# Antibody substitutions against an ASCH domain-containing protein

The target was an ASCH domain-containing protein from unclassified Candidatus Gracilibacteria.

Target sequence: MRTYLLNVQEPYKTFILNGEKTFEGRLNKGKFAEMKVGDFLKLENTREKFEIISKNIFANFSKMMENLGFEKVIPDAESIDDAVNNVYYKFYSPEDEKKFGVVAIEIKKI

Starting Fv, numbered sequentially within each chain: VH: QVQLVQSGAEVKKPGASVKVSCKASGYNVTNWPLHWVRQAPGQGLEWMGRIVLNSGNTKYAPRLQDRVTMTRDTSTSTVYMELSSLRSEDTAVYYCASGEEVMEYWGQGTTVTVSS VL: DVVMTQSPLSLPVTLGQPASISCKSSQSFLYSNGIERFNWFQQRPGQSPRRLIYQASKRSPGVPDRFSGSGSGTDFTLKISRVEAEDVGVYYCLQNYFGLRLFGQGTRLEIK

The two are predicted to dock like this:
């Protein structure tokens, strides 16, 4: 069992801590591709620890949010398109999205 | 073409409940959040909350969260806003609003009058 | 509580002259999410509200280019370069703050 340390920007850190955001979506590469159900997450500069309780792979962020409910991933988004274009594409390129696909990890506070 | 069509005017007594409907039609409306916004006579706009039609997930304004309930019927693309324990201060026009971006489309409004 | 404060609350304007409406939020994030979720609405007499501006500065489809929005952080401005008769109404700012939608109290624009 591994524990991963994540740096998550506001407001999404607050949403994780208050239980509104139950899924973390990332490119399916690096440590996010390696994470497994039963592993743990810690958020930087917090005490809280979370268990990974599900992991799903999607072709892109739009499909991820259609399937999971965008409000569980990006709770303050105006829509799926807002979350993709104005949140995810600020951090990721569409080329990388196509290349790696997307992983959604469901988290539960311990 | 996106349309939001609301139910007709209501007259209620203090202490009663009111349930206002908003039927959404047009492409892809089920993934958009649908907001409820009210406006008391001569006053400004007050956001009450929103529901996502597809998931049924809600978020309410803190001032109203103990009295407001939003629900939906996905088969008819209709959402409902129910406000309980009505007071005279709840007299207002109630709007539903939705869109791919912030409240692009608005319903025609539903007048709710609370009087003894 | 986050408070949205509009000024002025009443704005009499001569036809053809510019108008400017300010909206200030009592809170900003220490970390920006990179998007200004700040919007402007117009409500003409007897009508439902109409979105004018979203994301601080983007005009909604069909909104004339005499309307412009600007600002960042806690301070936002709606400008009308030349006021026309159909611009009479009440203007509201709206902020999306942690998923809560917070309206300003409104600015009534009138032709004097």
């Amino acid at each position: 069992m591994r524990t991963y340390l994540l740096n998550v920007q506001e407001p999404y850190k607050t949403f994780i801590l208050n239980g509104e955001k139950t899924f973390e979506g990332r490119l399916n590469k690096g440590k996010f591709a390696e994470m497994k159900v039963g592993d743990f997450l810690k958020l930087e500069n917090t005490r809280e620890k979370f268990e990974i309780i599900s992991k799903n792979i999607f072709a892109n962020f739009s499909k991820m949010m259609e399937n999971l409910g965008f409000e569980k991933v990006i709770p303050d988004a105006e829509s799926i398109d807002d979350a993709v274009n104005n949140v995810y594409y600020k951090f990721y390129s569409p080329e990388d999205e196509k290349k790696f696909g997307v992983v959604a990890i469901e988290i539960k506070k311990i | 073409q996106v349309q939001l069509v609301q139910s007709g005017a209501e007259v209620k007594k203090p202490g009663a409940s009111v349930k206002v409907s908003c039927k959404a039609s047009g492409y892809n409306v089920t993934n958009w959040p649908l907001h409820w916004v009210r406006q008391a006579p001569g006053q400004g706009l007050e956001w009450m909350g929103r529901i996502v039609l597809n998931s049924g997930n809600t978020k309410y304004a803190p001032r109203l969260q103990d009295r407001v309930t939003m629900t939906r019927d996905t088969s008819t693309s209709t959402v409902y806003m129910e406000l309980s324990s009505l007071r005279s201060e709840d007299t207002a026009v109630y709007y539903c609003a939705s869109g791919e971006e912030v409240m692009e489309y608005w319903g025609q409004g539903t007048t709710v009058t609370v009087s003894s | 509580d986050v408070v949205m404060t509009q000024s002025p609350l009443s704005l009499p304007v001569t036809l053809g002259q510019p108008a400017s409406i300010s909206c200030k939020s009592s809170q900003s994030f220490l970390y920006s999410n990179g998007i200004e979720r700040f919007n402007w609405f117009q409500q003409r007499p007897g009508q439902s509200p109409r979105r004018l501006i979203y994301q601080a500065s983007k005009r909604s489809p069909g909104v004339p280019d005499r309307f412009s929005g600007s600002g960042s952080g806690t301070d936002f401005t709606l400008k009308i370069s030349r006021v026309e008769a159909e611009d009479v109404g009440v203007y509201y700012c709206l902020q999306n703050y942690f998923g809560l939608r917070l309206f300003g109290q409104g600015t009534r624009l009138e032709i004097k």

All structures and effects described here were computed, not measured experimentally.

## Design 1: VH S55→D/VH V102→A/VL R101→Y

Predicted affinity fell relative to the starting antibody, which remained the incumbent. In CDR-H2, VH D55 replaced a hydrogen bond to target E71 with a nearby like charge. VL Y101 packed against target E78 but lacked arginine's salt bridge, while VH A102 traded packing on E78 for a backbone hydrogen bond. Poorer charge pairing was a plausible cause.

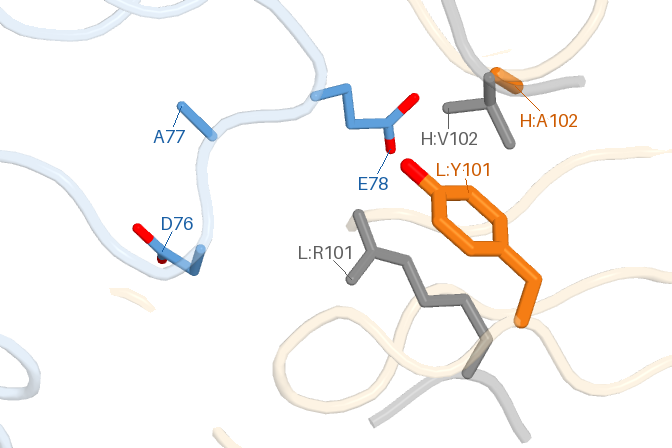
VL R101→Y/VH V102→A near target D76, A77 and E78, with old side chains gray, new ones orange and target residues blue. Dashes in these pictures mark polar contacts in a single prediction; some don't hold up in repeat predictions, and the text doesn't count them.

## Design 2: VH V52→Y/VH S55→K/VL N96→S

This combination was predicted to be strongly deleterious. VH Y52 kept valine's packing on target F70 but not E71, and VH K55, despite its complementary charge, lost serine's hydrogen bond to E71. In CDR-L3, the shorter VL S96 gave up hydrogen bonds to target E78 and the D76 backbone.

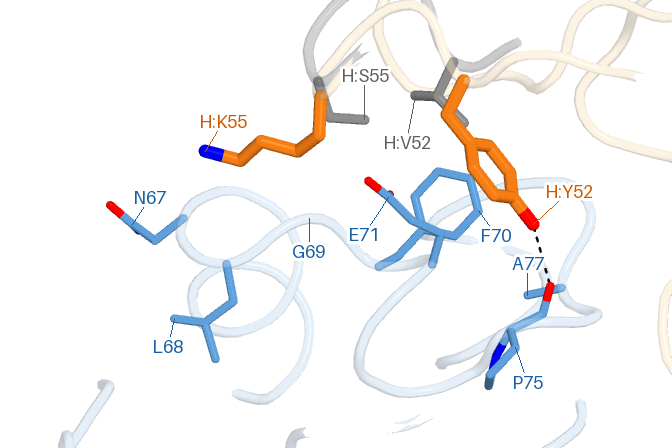
VH V52→Y/VH S55→K beside target N67, F70 and E71.

## Design 3: VH N54→K/VH E100→K/VL I35→L

Predicted binding improved, and this design became the incumbent. In CDR-H3, VH K100 turned a like-charge pairing with target D81 into a salt bridge, keeping the backbone hydrogen bond to S79. VH K54 reached the target E66 backbone, and VL L35 packed on target N86 as isoleucine had. Added positive charge probably suited this acidic surface, although no substitution was tested alone.

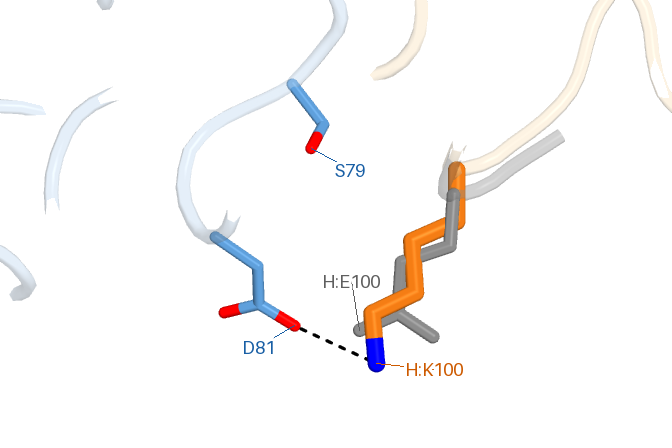
VH E100→K with target S79 and D81.

## Design 4: VH S55→Q/VL F29→H/VL Y31→R

Predicted affinity fell sharply. VH Q55 left target E71 for L68 and G69. In CDR-L1, VL H29 lost phenylalanine's packing on target E10 and P11. VL R31 gained a salt bridge to target D76 and a hydrogen bond to Y12, but also left P11, so neither position covered that proline.

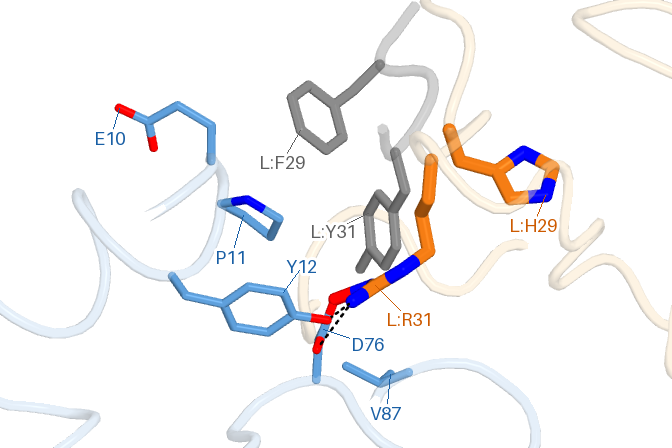
VL Y31→R/VL F29→H around target E10, P11, Y12 and D76.

## Design 5: VH R50→S/VL Y31→F/VL L35→P

Predicted binding was reduced. VL F31 still packed on target P11 but lacked the hydroxyl that had bonded to D76. VL P35 lost contact with target N86, and VH S50 removed a positive charge that had grazed target E71 and P75.

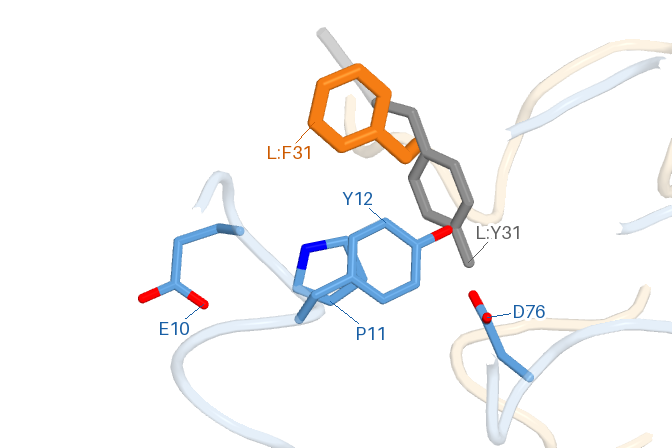
VL Y31→F near target P11 and D76.

## Design 6: VH R50→E/VH V52→S/VL F29→L

A large drop in predicted affinity followed. VH E50 reversed a charge near the acidic surface and made no stable contact. VH S52 hydrogen-bonded to target E71 but abandoned F70, while VL L29 lost target E10 and P11. Elsewhere, VH K100 lost its contacts with target S79 and D81, suggesting wider disruption.

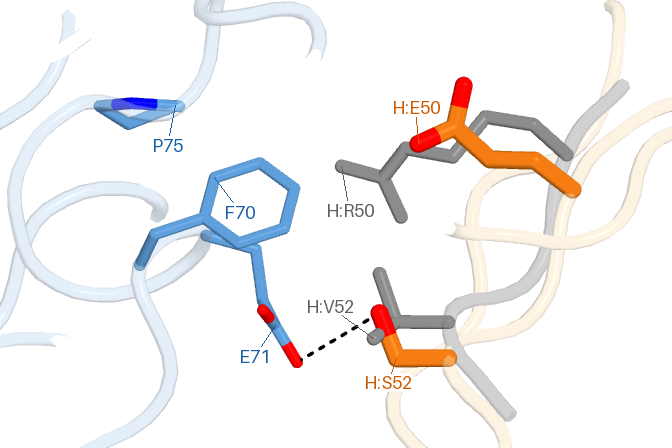
VH V52→S/VH R50→E facing target F70, E71 and P75.

## Design 7: VH V102→I/VL F29→L/VL Y31→H

These substitutions were predicted to be neutral, so design 3 stayed the incumbent. VH I102 preserved packing on target E78, and VL H31 reproduced tyrosine's contacts with target P11 and D76. VL L29 again lost contact, suggesting that it alone did not explain design 6.

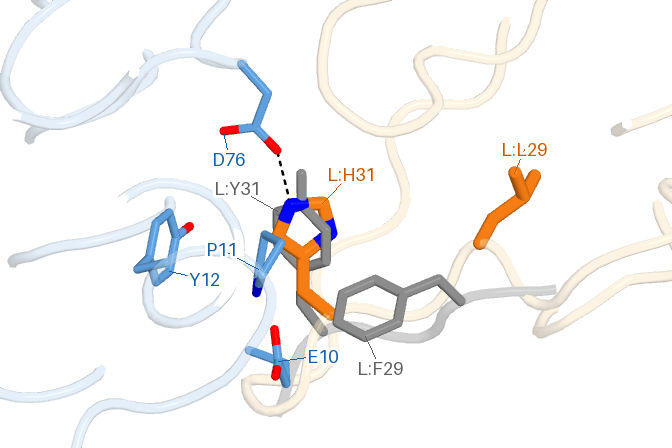
VL Y31→H/VL F29→L near target E10, P11 and D76.

## Design 8: VL Y31→K

Predicted affinity rose, making this the incumbent. Yet VL K31 lost tyrosine's contacts with target P11 and D76 and formed no lasting replacement. The antibody shifted: VL R37 gained packing and a hydrogen bond at D76, while VH V52 left target F70. The contacts did not clearly explain the gain.

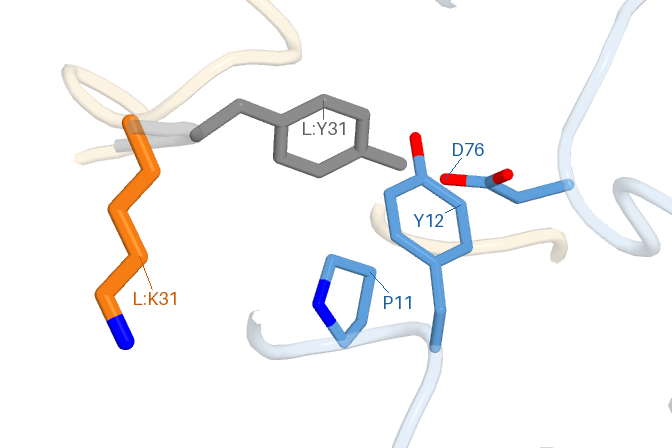
VL Y31→K with target P11, Y12 and D76.

## Design 9: VL N33→A/VL N39→F/VL F98→S

The trio was predicted to be deleterious. VL A33 exchanged a hydrogen bond to target D76 for backbone hydrogen bonds with Y12 and K90 and packing on V87. VL F39 packed more closely on target E78. VL S98 touched target F15 but lost phenylalanine's packing on P11, which may have outweighed these additions.

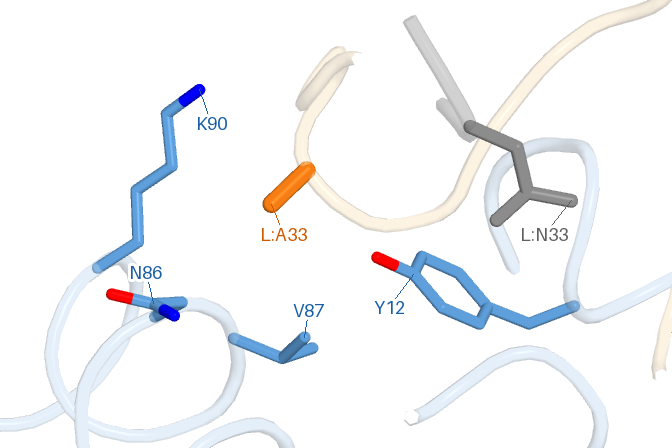
VL N33→A among target Y12, V87 and K90, with the old binder superposed on the new pose.

## Design 10: VH P33→A/VL K31→Y/VL F38→L

Predicted binding improved with another shift in pose, and this design became the incumbent. VH P33 had packed on target F70; alanine instead packed on E78 and formed a backbone-to-backbone hydrogen bond with it, plausibly using the amide hydrogen that proline lacks. VH H35 also bonded to E78. The restored VL Y31 contacted target P11, Y12 and D76, whereas VL position 38 stayed outside the interface. Individual contributions remained unresolved.

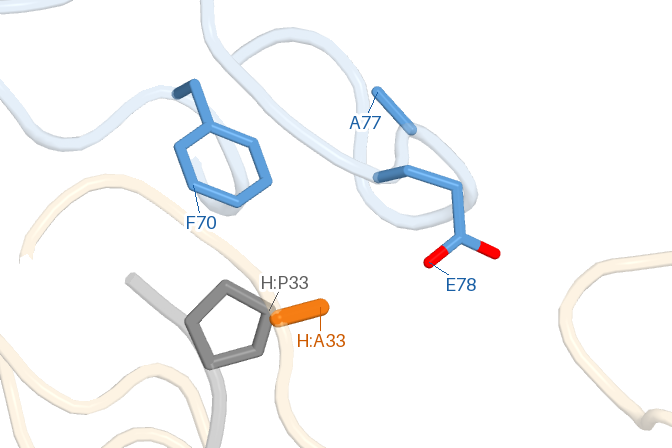
VH P33→A beside target F70, A77 and E78.

## Design 11: VH K100→I/VH E101→D/VH V102→A

Predicted binding was essentially unchanged, and the incumbent stood. VH I100 lost packing on target D81 but kept the backbone hydrogen bond to S79, which required no particular side chain. VH D101, like glutamate, bonded to target N86 beside the like-charged D82. VH A102 only brushed target E78.

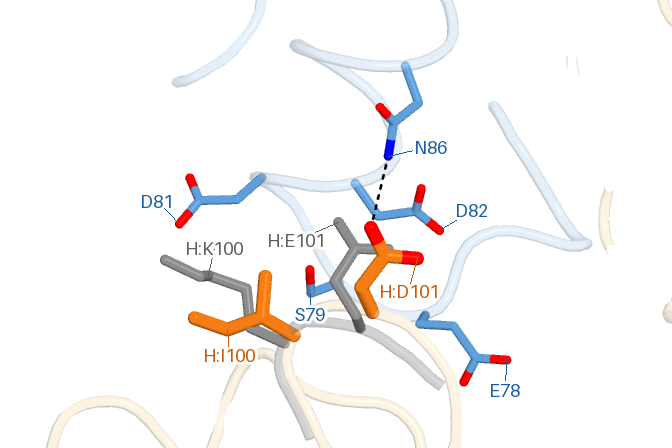
VH K100→I/VH E101→D along target S79, D81, D82 and N86.

## Design 12: VH S55→D/VH G99→Y/VH V102→L

Here predicted affinity fell. VH D55 gained a salt bridge to target K72 but again replaced the E71 hydrogen bond with a like-charge pairing. VH Y99 packed on target E78, while VH L102 lost it and VH K100 left S79 and D81. The added bulk may have displaced CDR-H3.

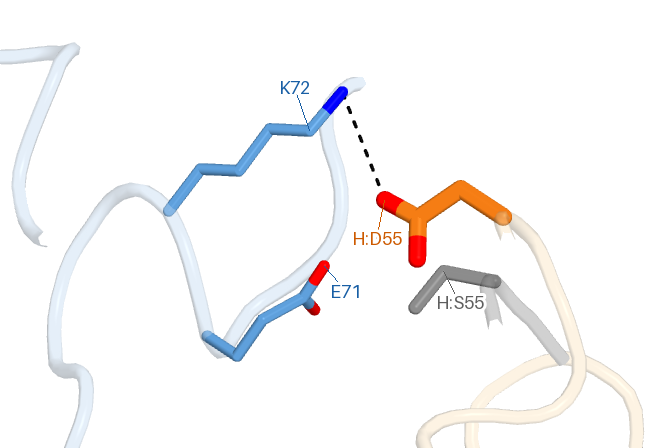
VH S55→D with target E71 and K72.

## Design 13: VH R50→Y/VL F29→Y/VL G99→E

Predicted binding declined. VH Y50 preserved arginine's hydrogen bond to the target P75 backbone, and VL Y29 kept P11 packing while adding a bond to D76. VL E99 packed on target F15, E20 and P75, but brought negative charge beside E20, and VL N96 lost its bond to the D76 backbone. Repulsion or crowding may have been responsible.

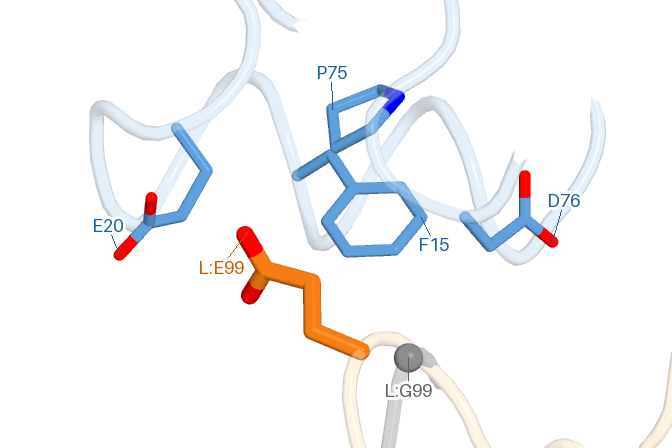
VL G99→E among target F15, E20, P75 and D76.

## Design 14: VH N31→G/VL F29→L/VL Y31→W

Predicted affinity held steady, and the substitutions were not retained. VH G31 lost packing on target I80, and VL L29 left P11. VL W31 still covered target P11 and Y12, packing on D76 instead of hydrogen-bonding to it. A new bond from VL N96 to D76 may have compensated.

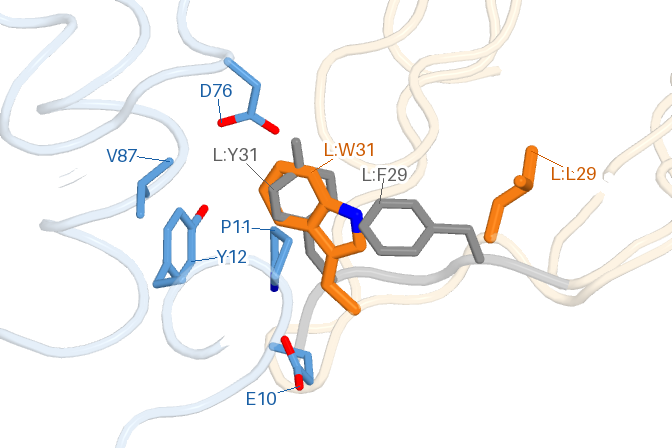
VL Y31→W/VL F29→L around target P11, Y12 and D76.

## Design 15: VH S55→R/VH E101→K/VL Q55→S

The net effect was predicted to be neutral, leaving the incumbent in place. VH R55 traded the target E71 hydrogen bond for packing on G69. VH K101 and VL S55 both lost hydrogen bonds to target N86, perhaps offset by removal of the negative charge beside D82.

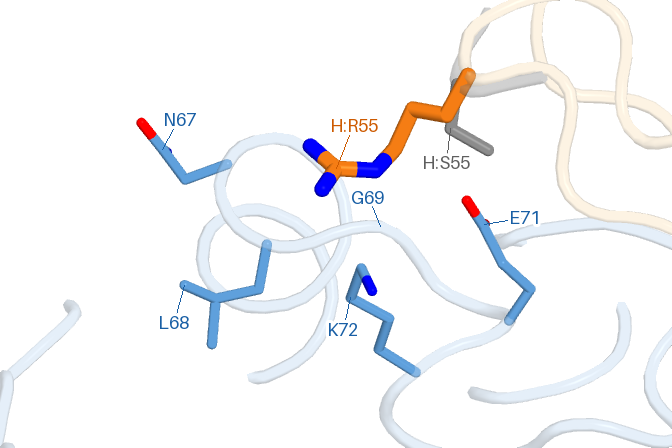
VH S55→R near target G69, E71 and K72.

## Design 16: VH E101→N/VL Y31→S/VL N33→D

Predicted binding stayed about the same. VH N101 shed both the like charge beside target D82 and the N86 hydrogen bond. VL S31 lost tyrosine's packing and its bond to target D76. VL D33, however, switched its hydrogen bond from the target N86 backbone to Y12 and added F91 packing, while VL S32 bonded to E10, possibly compensating.

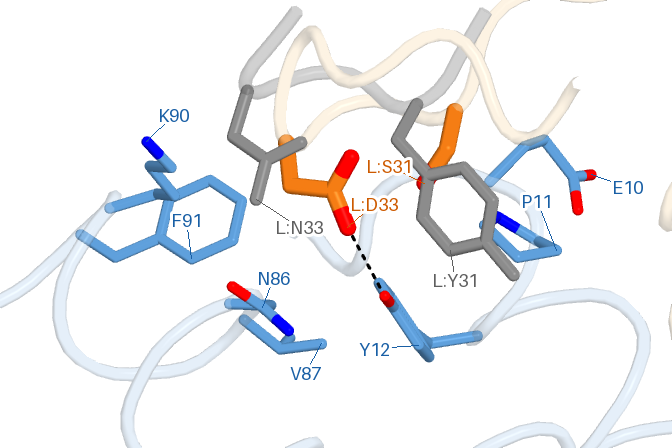
VL N33→D/VL Y31→S near target P11, Y12, K90 and F91.

## The final design and the target's preferences

Design 10 was the best overall, with a confidently modelled interface and much higher predicted affinity than the start. It carried VH P33→A/VH N54→K/VH E100→K/VL I35→L/VL F38→L.

Final sequence: VH: QVQLVQSGAEVKKPGASVKVSCKASGYNVTNWALHWVRQAPGQGLEWMGRIVLKSGNTKYAPRLQDRVTMTRDTSTSTVYMELSSLRSEDTAVYYCASGKEVMEYWGQGTTVTVSS VL: DVVMTQSPLSLPVTLGQPASISCKSSQSFLYSNGLERLNWFQQRPGQSPRRLIYQASKRSPGVPDRFSGSGSGTDFTLKISRVEAEDVGVYYCLQNYFGLRLFGQGTRLEIK

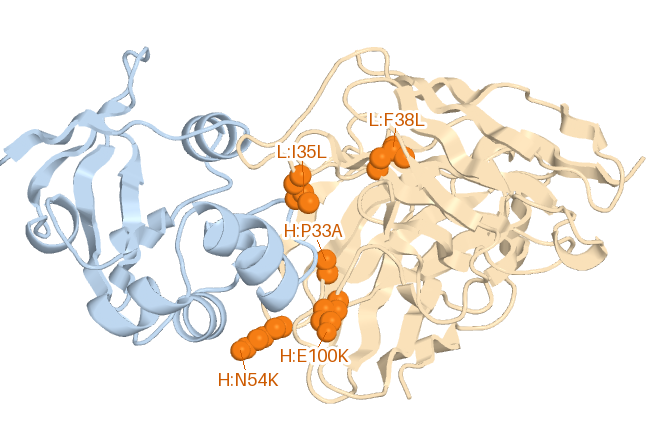
The final complex, with the target pale blue, the binder pale orange and side chains differing from the start as orange spheres.

The predictions favored hydrogen-bond donors and positive charges facing the target's acidic P75–D82 stretch. Target E78 was central, engaged by the VH A33 backbone, VH H35 and VL R101. VH R50 and VL N96 bonded to the target backbone at P75 and D76, while VL R37 paired with target D82 and VH K59 with E20.

Nonpolar packing came from VH V52 on target F70 and from VL F98 and Y31 around target P11. VL position 31 was adaptable, as were VH positions 100 and 101. Serine at VH 55 suited target E71, although arginine was tolerated in one combination.

The predictions disfavored designs that added acids at VH 50, VH 55 or VL 99, put bulk in place of either G99, or replaced VH V52 or VH R50. These warnings came from combined substitutions, so each applied less certainly to a single residue.